Researcher: One glutamate stands out on this target, because the starting binder meets it with the only salt bridge in the interface. The target is the YdbH domain-containing protein from Pseudomonadaceae, and the binder is a 63-residue minibinder.

Target: RLCWQTLQSGLFGGQASVPAGSIRLGQAEQKFALRIQGIQLGEIFRVYPAEGLAGEGALDGELPLMLNRWKPSVSGGQVKAREPGYLRFRSAKIEALGRSNPGMKLVADALDDFHYDVLQSSVDYHENGKLLLGLRLQGSNPDLEKGRPVNLNVNLEEDIPALLTSLQLSDRVSETIRQRVQERMQKRKASAP

Starting binder: MKKFRVGDIEYYQEKDEETNSLNFEIQESPTRKLYIEISPREDEAEDYELVEEDGFYYVKKKD

In silico complex, binder last:
């Protein structure tokens, strides 16, 4: 049996913590009340750079974490921005759709530089690796319609294992190709008269 | 909710006349689906109307 007093670690410019508790290594199901405080949105995007994503803001939240045979899940997680900030999401697909759909163009333009006064999100992560975010934003893009405030709600569904596998395969293929090119260039040098 | 296609991209659009909101469902990447709602703030909702032109819904300011 492993016991701890409050576990705390720095993460993304803020803190992540778990209240005092214990686990028994033979148990399949383990529950942790993960708390985050002051997690910097900009640090998340710096460490995990996603195409077209940027932002700033301090996030606080609570994530009911469960490990079932070491498979993680989160049910009923909640995150909110401590104070106003901004979020930018420049999706090539959304921008392309915005060229032919005036409503989608409004979405694309709002996301180009969205200064939020309120940012909240539900967080669910299923054992099968599906992430669900219920993002709720209130704010404006100051360059859009004289900074007129809007409500922007985004429910995101992401297949995390498929995403990570795709990224790892891309990295491994690029490295393998680079190594094969270097080896081929060396063999050509060795056989040249 | 109406289905639209631009190239290989399919998306869905729906209107909500009570809130003058536009709702979209889009497969943004092979691993990511988004449901997006954009609406005016409640104190400005009466200044806008929901318009349909060429099969698309959008929000237009009155005047």
């Amino acid at each position: 049996r492993l016991c701890w007093q409050t576990l705390q670690s720095g993460l993304f410019g803020g803190q992540a913590s778990v209240p005092a508790g214990s686990i028994r290594l033979g148990q399949a199901e383990q529950k942790f009340a993960l708390r985050i405080q002051g997690i910097q949105l900009g640090e998340i995007f710096r460490v995990y750079p996603a195409e077209g994503l940027a932002g700033e803001g301090a996030l606080d939240g609570e994530l009911p974490l469960m490990l079932n045979r070491w498979k993680p899940s989160v049910s009923g997680g909640q995150v909110k921005a401590r104070e106003p900030g901004y979020l930018r999401f420049r999706s090539a697909k959304i921008e392309a759709l915005g060229r032919s759909n005036p409503g989608m163009k409004l979405v694309a333009d709002a996301l180009d530089d969205f200064h939020y006064d309120v940012l909240q999100s539900s967080v669910d992560y299923h054992e099968n690796g599906k992430l669900l975010l219920g993002l709720r934003l209130q704010g404006s893009n100051p360059d859009l319609e004289k900074g007129r405030p809007v409500n922007l709600n985004v429910n995101l569904e992401e297949d995390i294992p498929a995403l990570l596998t795709s990224l790892q395969l891309s990295d491994r293929v690029s490295e393998t190709i680079r190594q094969r090119v270097q080896e081929r260039m060396q063999k050509r040098k060795a056989s040249a008269p | 909710m109406k289905k639209f296609r631009v190239g290989d991209i399919e998306y869905y659009q729906e209107k909500d006349e009570e809130t003058n909101s536009l709702n979209f469902e889009i497969q943004e990447s092979p691993t990511r689906k988004l449901y997006i709602e954009i609406s005016p703030r409640e104190d400005e909702a009466e200044d806008y109307e929901l318009v349909e032109e060429d099969g698309f819904y959008y929000v237009k300011k009155k005047d």

Where does that glutamate sit, and what surrounds it?

Modeller: It is target Glu158, on an edge strand, paired with binder Arg32. Binder strand 4 runs along that edge, backbone to backbone, from Asn151 to Glu157. Beside it lies a greasy helical face with Leu97, Met104 and Val107, covered by binder residues such as Val6, Phe24 and Ile38. Every structure and every change in binding discussed here is a model's computed prediction; none of it has been observed in an experiment.

Researcher: Begin next to the salt bridge. Binder Thr31, in a loop, hydrogen-bonds to Glu158 and rests against Ala162 and Leu163. What does T31L do?

Modeller: This candidate ranks level with the incumbent, which stays the starting design. Leu31 loses the hydrogen bond to Glu158 but keeps its backbone pairing with Asp159 and its contact with Ala162 and Leu163. Greasy contact probably makes up for the lost polar one.

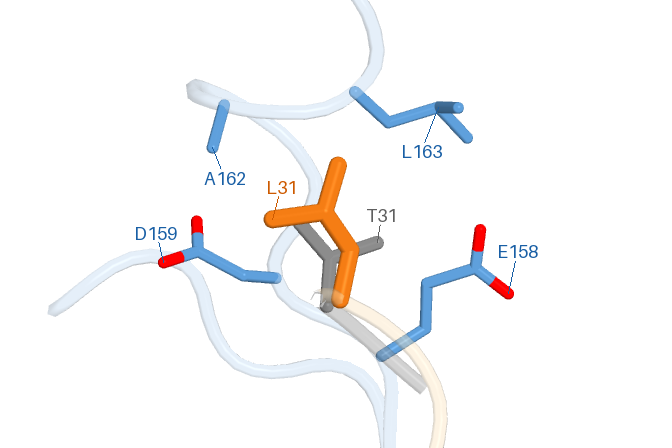
Close-up of T31L, with the old side chain in gray, the new one in orange and target residues Glu158, Asp159, Ala162 and Leu163 in blue. In every panel, a dashed line is a polar contact in that particular model; only those that persist from model to model count as bonds in the text.

Researcher: The next candidate combines Y11V, I26D, S39Y and Y57N. Tyr11 touches Leu97 and hydrogen-bonds to Asn101, Ile26 covers Leu97, Ser39 pairs with Asn151 through its backbone, and Tyr57 lies near Asn101 and Gly103.

Modeller: It underperforms in silico by a wide margin, so the incumbent stands. The model no longer places the binder reliably, so the new contacts can't be read. One likely contributor is I26D, which puts a charge where an oily side chain met Leu97, but the four mutations aren't separated.

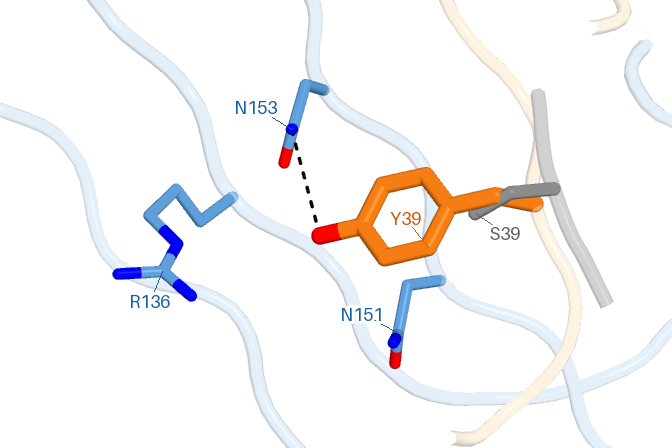
Close-up of S39Y, with target residues Arg136, Asn151 and Asn153.

Researcher: Now E28I, T31S, K33R and Y35K together. Glu28 hydrogen-bonds to Ser91. Lys33 and Tyr35 both pair with the target's edge strand through their backbones, and Tyr35 also lies against Asn155 and Glu157.

Modeller: No real difference in the prediction, and nothing is carried forward. Ser31 keeps the hydrogen bond to Glu158, and Arg33 and Lys35 keep their backbone pairing, though Lys35 loses the side-chain contacts. Ile28 gives up Ser91, while its backbone takes over a hydrogen bond to Lys93 from Gln27. The preserved strand pairing may be why so many changes cost so little.

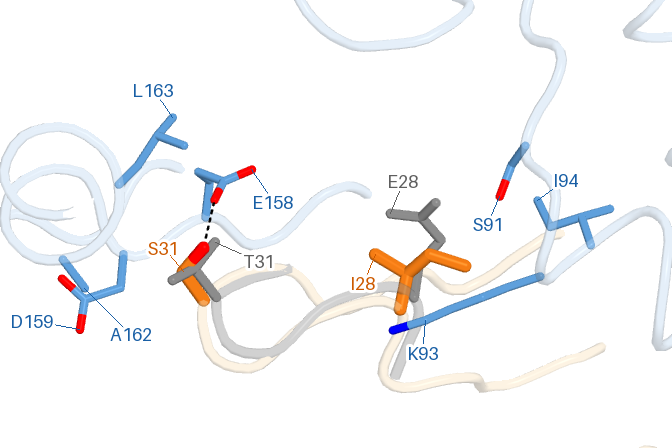
Close-up of T31S and E28I, with target residues Ser91, Lys93, Ile94, Glu158, Asp159, Ala162 and Leu163.

Researcher: What about position 28 alone, on strand 3, with an aromatic ring: E28F?

Modeller: That comes out ahead in the prediction, and E28F joins the incumbent. Phe28 trades the hydrogen bond to Ser91 for contact with Phe89, Lys93 and Leu97, and its backbone bonds to Lys93. Val6 also reaches Ala96. A large nonpolar ring likely suits this patch better than a charged side chain.

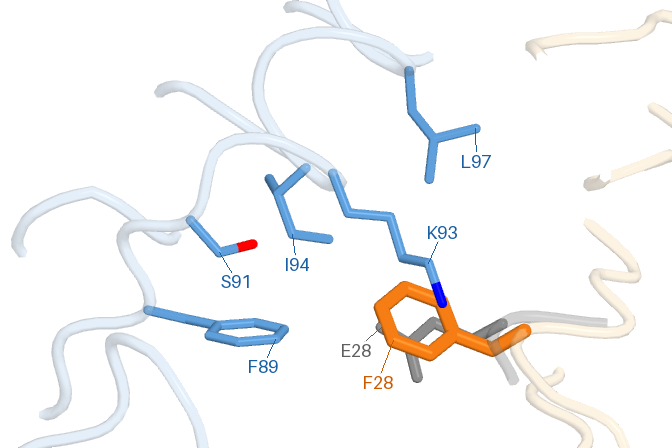
Close-up of E28F, with target residues Phe89, Ser91, Lys93, Ile94 and Leu97.

Researcher: The next candidate changes three residues facing the helices: V6L, Q13M and F24L. Val6 touches Ala96 and Leu97, Gln13 hydrogen-bonds to Asn101, and Phe24 covers Gly103, Met104 and Val107.

Modeller: It ranks higher, and all three mutations are carried forward. Leu6 extends to Ser100, and Met13 swaps its hydrogen bond for contact with Gly103 and Met104. Leu24 keeps only Met104. Nearby, Gly55 gains backbone pairing with Gly103. More nonpolar contact from Leu6 and Met13 may outweigh what Leu24 gives up, but the trio is judged as a whole.

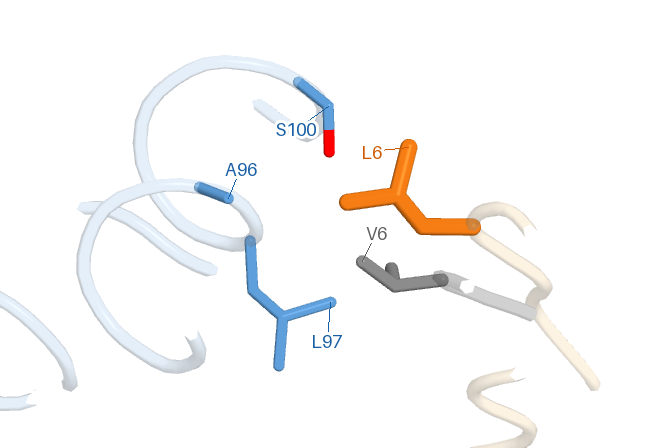
Close-up of V6L, with target residues Ala96, Leu97 and Ser100.

Researcher: Try F28Y, I36V, E37Q and F56Y. Ile36 lies against Val107 and Val154, Glu37 hydrogen-bonds to Asn153, and Phe56 touches Pro102 and Lys105.

Modeller: This one comes out behind, so the incumbent is unchanged. Tyr28 keeps the ring contacts and adds a hydrogen bond to Ser91; Val36 and Gln37 hold their predecessors' contacts. The visible losses are at strand 6, where Tyr56 slips away from Lys105 and Gly55 loses its pairing with Gly103. That weaker edge may explain the drop, though no single mutation can be blamed.

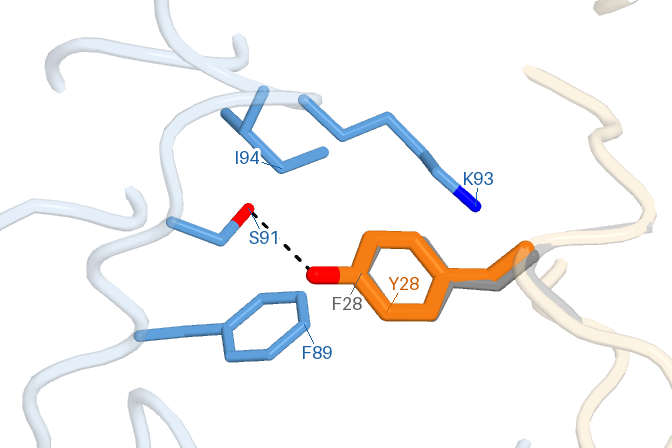
Close-up of F28Y, with target residues Phe89, Ser91, Lys93 and Ile94.

Researcher: How does L24F with R41A and F56Y fare? In the incumbent, Arg41 forms a salt bridge with Asp117 and lies against Pro149 and Val150.

Modeller: The two are about even in silico, and the incumbent stays. Phe24 regains Gly103 and Val107, and Tyr56 hydrogen-bonds to the backbone of Ser100. Ala41 loses the salt bridge but gains backbone pairing with Pro149. Gains and losses plausibly cancel.

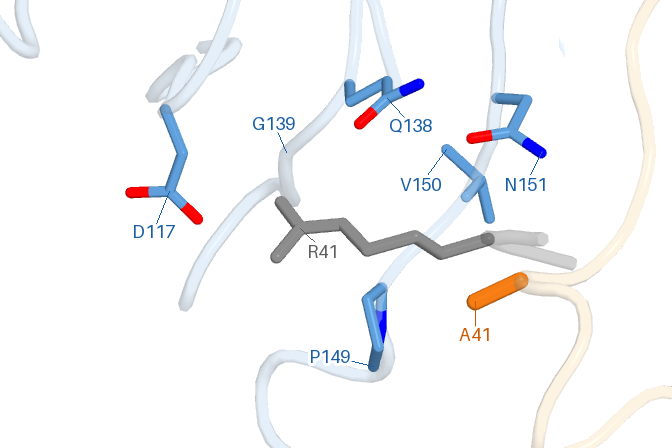
Close-up of R41A, with target residues Asp117, Gln138, Gly139, Pro149, Val150 and Asn151.

Researcher: Next come T31I, I36Y and K61S. Lys61, on strand 6, only comes near Arg148.

Modeller: It ranks far lower, and the incumbent holds. The binder's placement is again unreliable, so no new contacts can be described. Tyr36 may be too bulky and polar for a spot between Val107 and Val154, but the candidate doesn't isolate it.

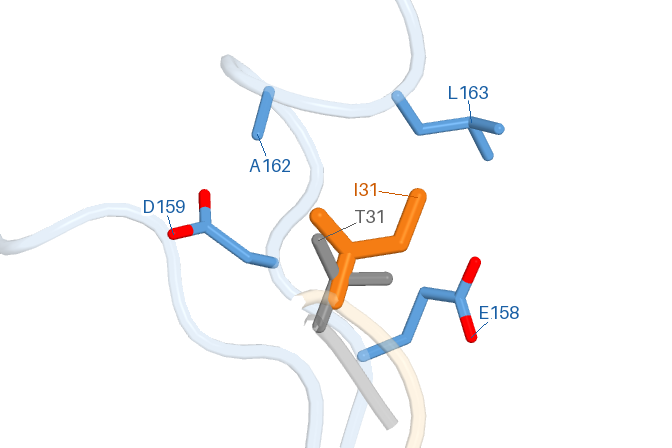
Close-up of T31I, with target residues Glu158, Asp159, Ala162 and Leu163.

Researcher: Take F4H, L24F, F56Y and V59F. Phe4 touches Asn101, and Val59 uses its backbone to hydrogen-bond to Arg148.

Modeller: This candidate outperforms the incumbent in silico and replaces it, with all four mutations kept. Phe24 now covers Ile94, Leu97, Met104 and Val107. Phe59 lies against Glu145 and Val150, and its backbone bonds to Glu145 instead. Tyr56 keeps Pro102 and Lys105, while His4 mostly leaves Asn101. The two larger nonpolar side chains, at 24 and 59, probably help, though the gain belongs to the set.

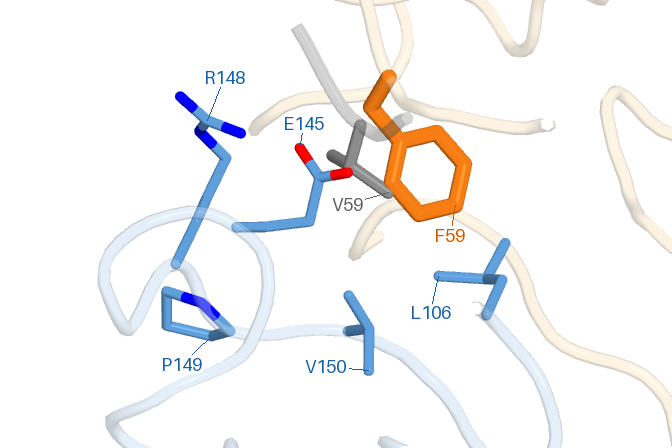
Close-up of V59F, with target residues Leu106, Glu145, Arg148, Pro149 and Val150.

Researcher: Does K15I matter? Lys15 is on strand 2 and has no steady contact with the target.

Modeller: It does: the candidate underperforms, and Lys15 stays. Ile15 doesn't touch the target either. Met13 loses Gly103 and Met104, while Phe24 and Leu22 gain Gly103. These shifts don't clearly explain the result.

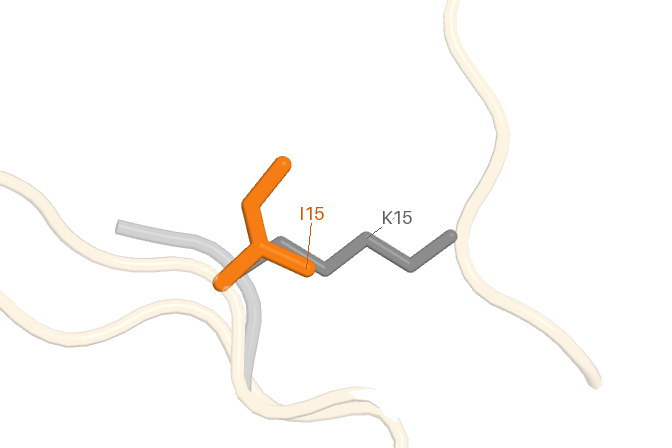
Close-up of K15I, where no target residue is close enough to be drawn.

Researcher: Then F24W, E37I and Y57L, with Tyr57 now resting against Gly103?

Modeller: Much worse in the prediction; the incumbent remains. Trp24 reaches Asn101 and Gly103 but loses Ile94, Leu97 and Val107. Ile37 keeps the backbone pairing with Asn153 but not the side-chain hydrogen bond, and Leu57 adds Pro102. A nonpolar side chain can't satisfy polar Asn153, which may be part of the cost.

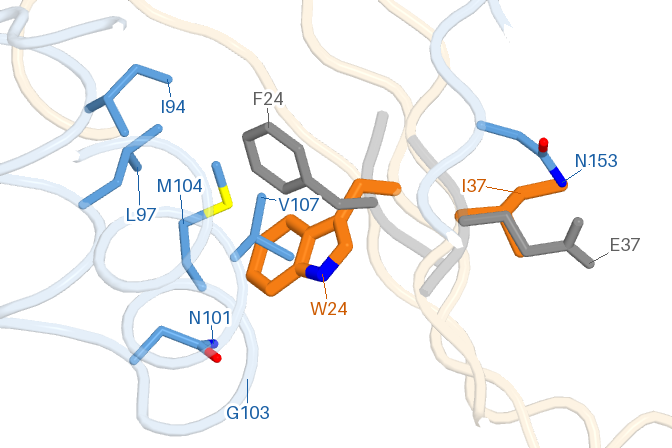
Close-up of F24W and E37I, with target residues Ile94, Leu97, Asn101, Gly103, Met104, Val107 and Asn153.

Researcher: And M13F, F28Y, R41E and F59L?

Modeller: It falls far behind the incumbent, which is kept. Phe13 leaves Gly103 and Met104 for Asn101. Leu59 gives up Glu145 and Val150 for Arg148. Tyr28 keeps its surroundings and adds Ser91, and Glu41 still meets Pro149. The smaller Leu59 probably covers less of the surface, but its share of the loss is unknown.

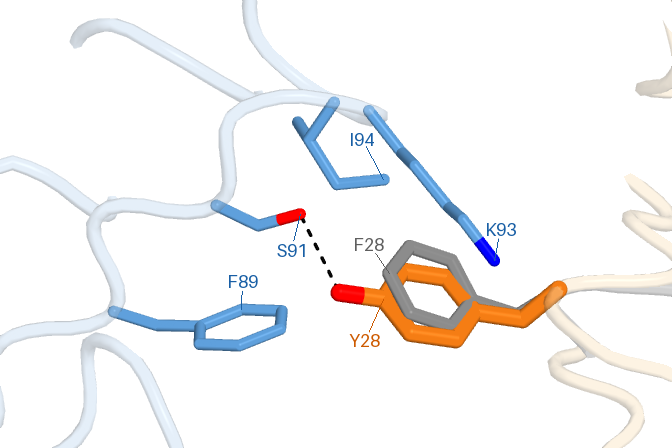
Close-up of F28Y, with target residues Phe89, Ser91, Lys93 and Ile94.

Researcher: What does R41A do by itself? Arg41 now touches only Pro149.

Modeller: Its rank is essentially unchanged, so the incumbent keeps Arg41. Ala41 pairs with Pro149 through its backbone and also meets Val150. The long charged side chain seems to add little here.

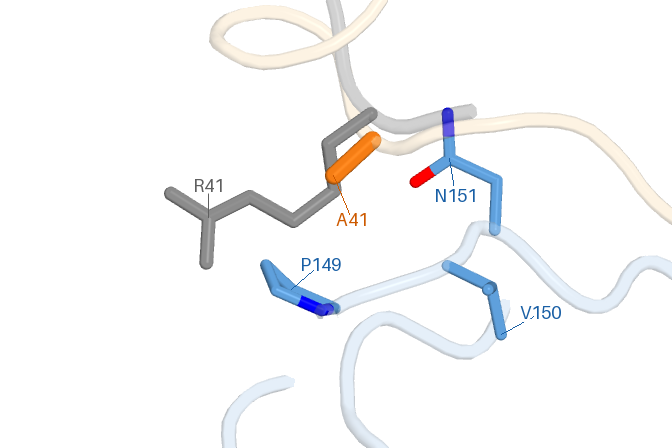
Close-up of R41A, with target residues Pro149, Val150 and Asn151.

Researcher: Consider E44D, L50Q, Y56N and Y57I. Glu44 lies against Arg148, and Leu50 sits at the edge of Leu106.

Modeller: It ranks far lower, and none of the four is adopted. Asp44 and Gln50 have no steady contact. Asn56 hydrogen-bonds to Lys105 but loses Pro102, and Ile57 exchanges Gly103 for Pro102. Losing the aromatic ring at 56 likely hurts, with the other changes possibly adding to it.

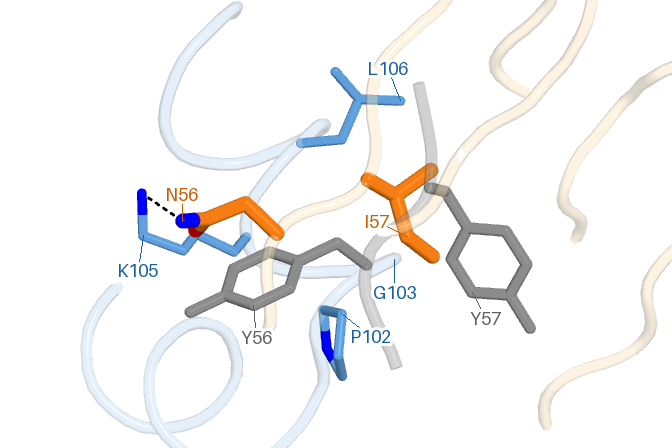
Close-up of Y56N and Y57I, with target residues Pro102, Gly103, Lys105 and Leu106.

Researcher: Finally, L6V, I38S, Y56F and F59L. Ile38 lies against Leu106, Val107, Val150 and Leu152.

Modeller: This candidate comes out far behind, leaving the incumbent in place. Val6 keeps only Ala96, Ser38 has just marginal contact with the greasy cluster, and Leu59 loses Glu145 and Val150. Phe56 still meets Pro102. A small polar serine is a poor match for that cluster, which may account for much of the drop.

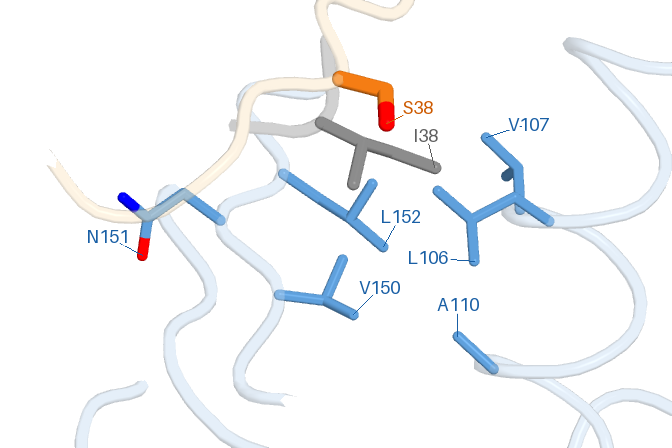
Close-up of I38S, with target residues Leu106, Val107, Ala110, Val150, Asn151 and Leu152.

Researcher: So which design is best overall?

Modeller: The one carrying F4H, V6L, Q13M, E28F, F56Y and V59F relative to the start; position 24 is back to Phe. It is predicted to rank far above the starting design.

Final binder: MKKHRLGDIEYYMEKDEETNSLNFEIQFSPTRKLYIEISPREDEAEDYELVEEDGYYYFKKKD

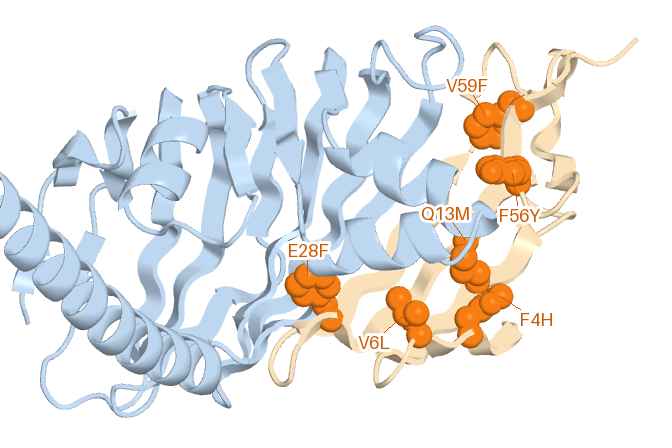
The whole final complex, with the target in pale blue, the binder in pale orange and the side chains that differ from the start as orange spheres.

Researcher: What does this target want from a binder?

Modeller: The predictions favor a strand paired along target residues 151 to 159, with nonpolar side chains over the neighboring helices. Position 28 gives the clearest lesson: Phe beats Glu there on its own. Leu6, Met13, Phe24 and Phe59 all appear in favored combinations, so large nonpolar side chains look suitable, though none is proven alone. Leu24 also appears in one favored set, whereas Trp24 appears only in a poor one.

Keep Ile38 nonpolar and Glu37 able to hydrogen-bond to Asn153; Gln37 keeps that bond, but its candidate still ranks lower. An aromatic ring at 56 looks wise, either Phe or Tyr. Arg32's salt bridge with Glu158 is worth keeping, although it is never tested. Positions 31 and 41 are more forgiving: T31L and R41A each change little alone. Avoid K15I, which is predicted to cost binding by itself for reasons the contacts don't show. Be wary too of charged or small polar side chains facing the greasy helices, since the candidates with I26D and I38S both fall far behind, even if neither mutation is isolated.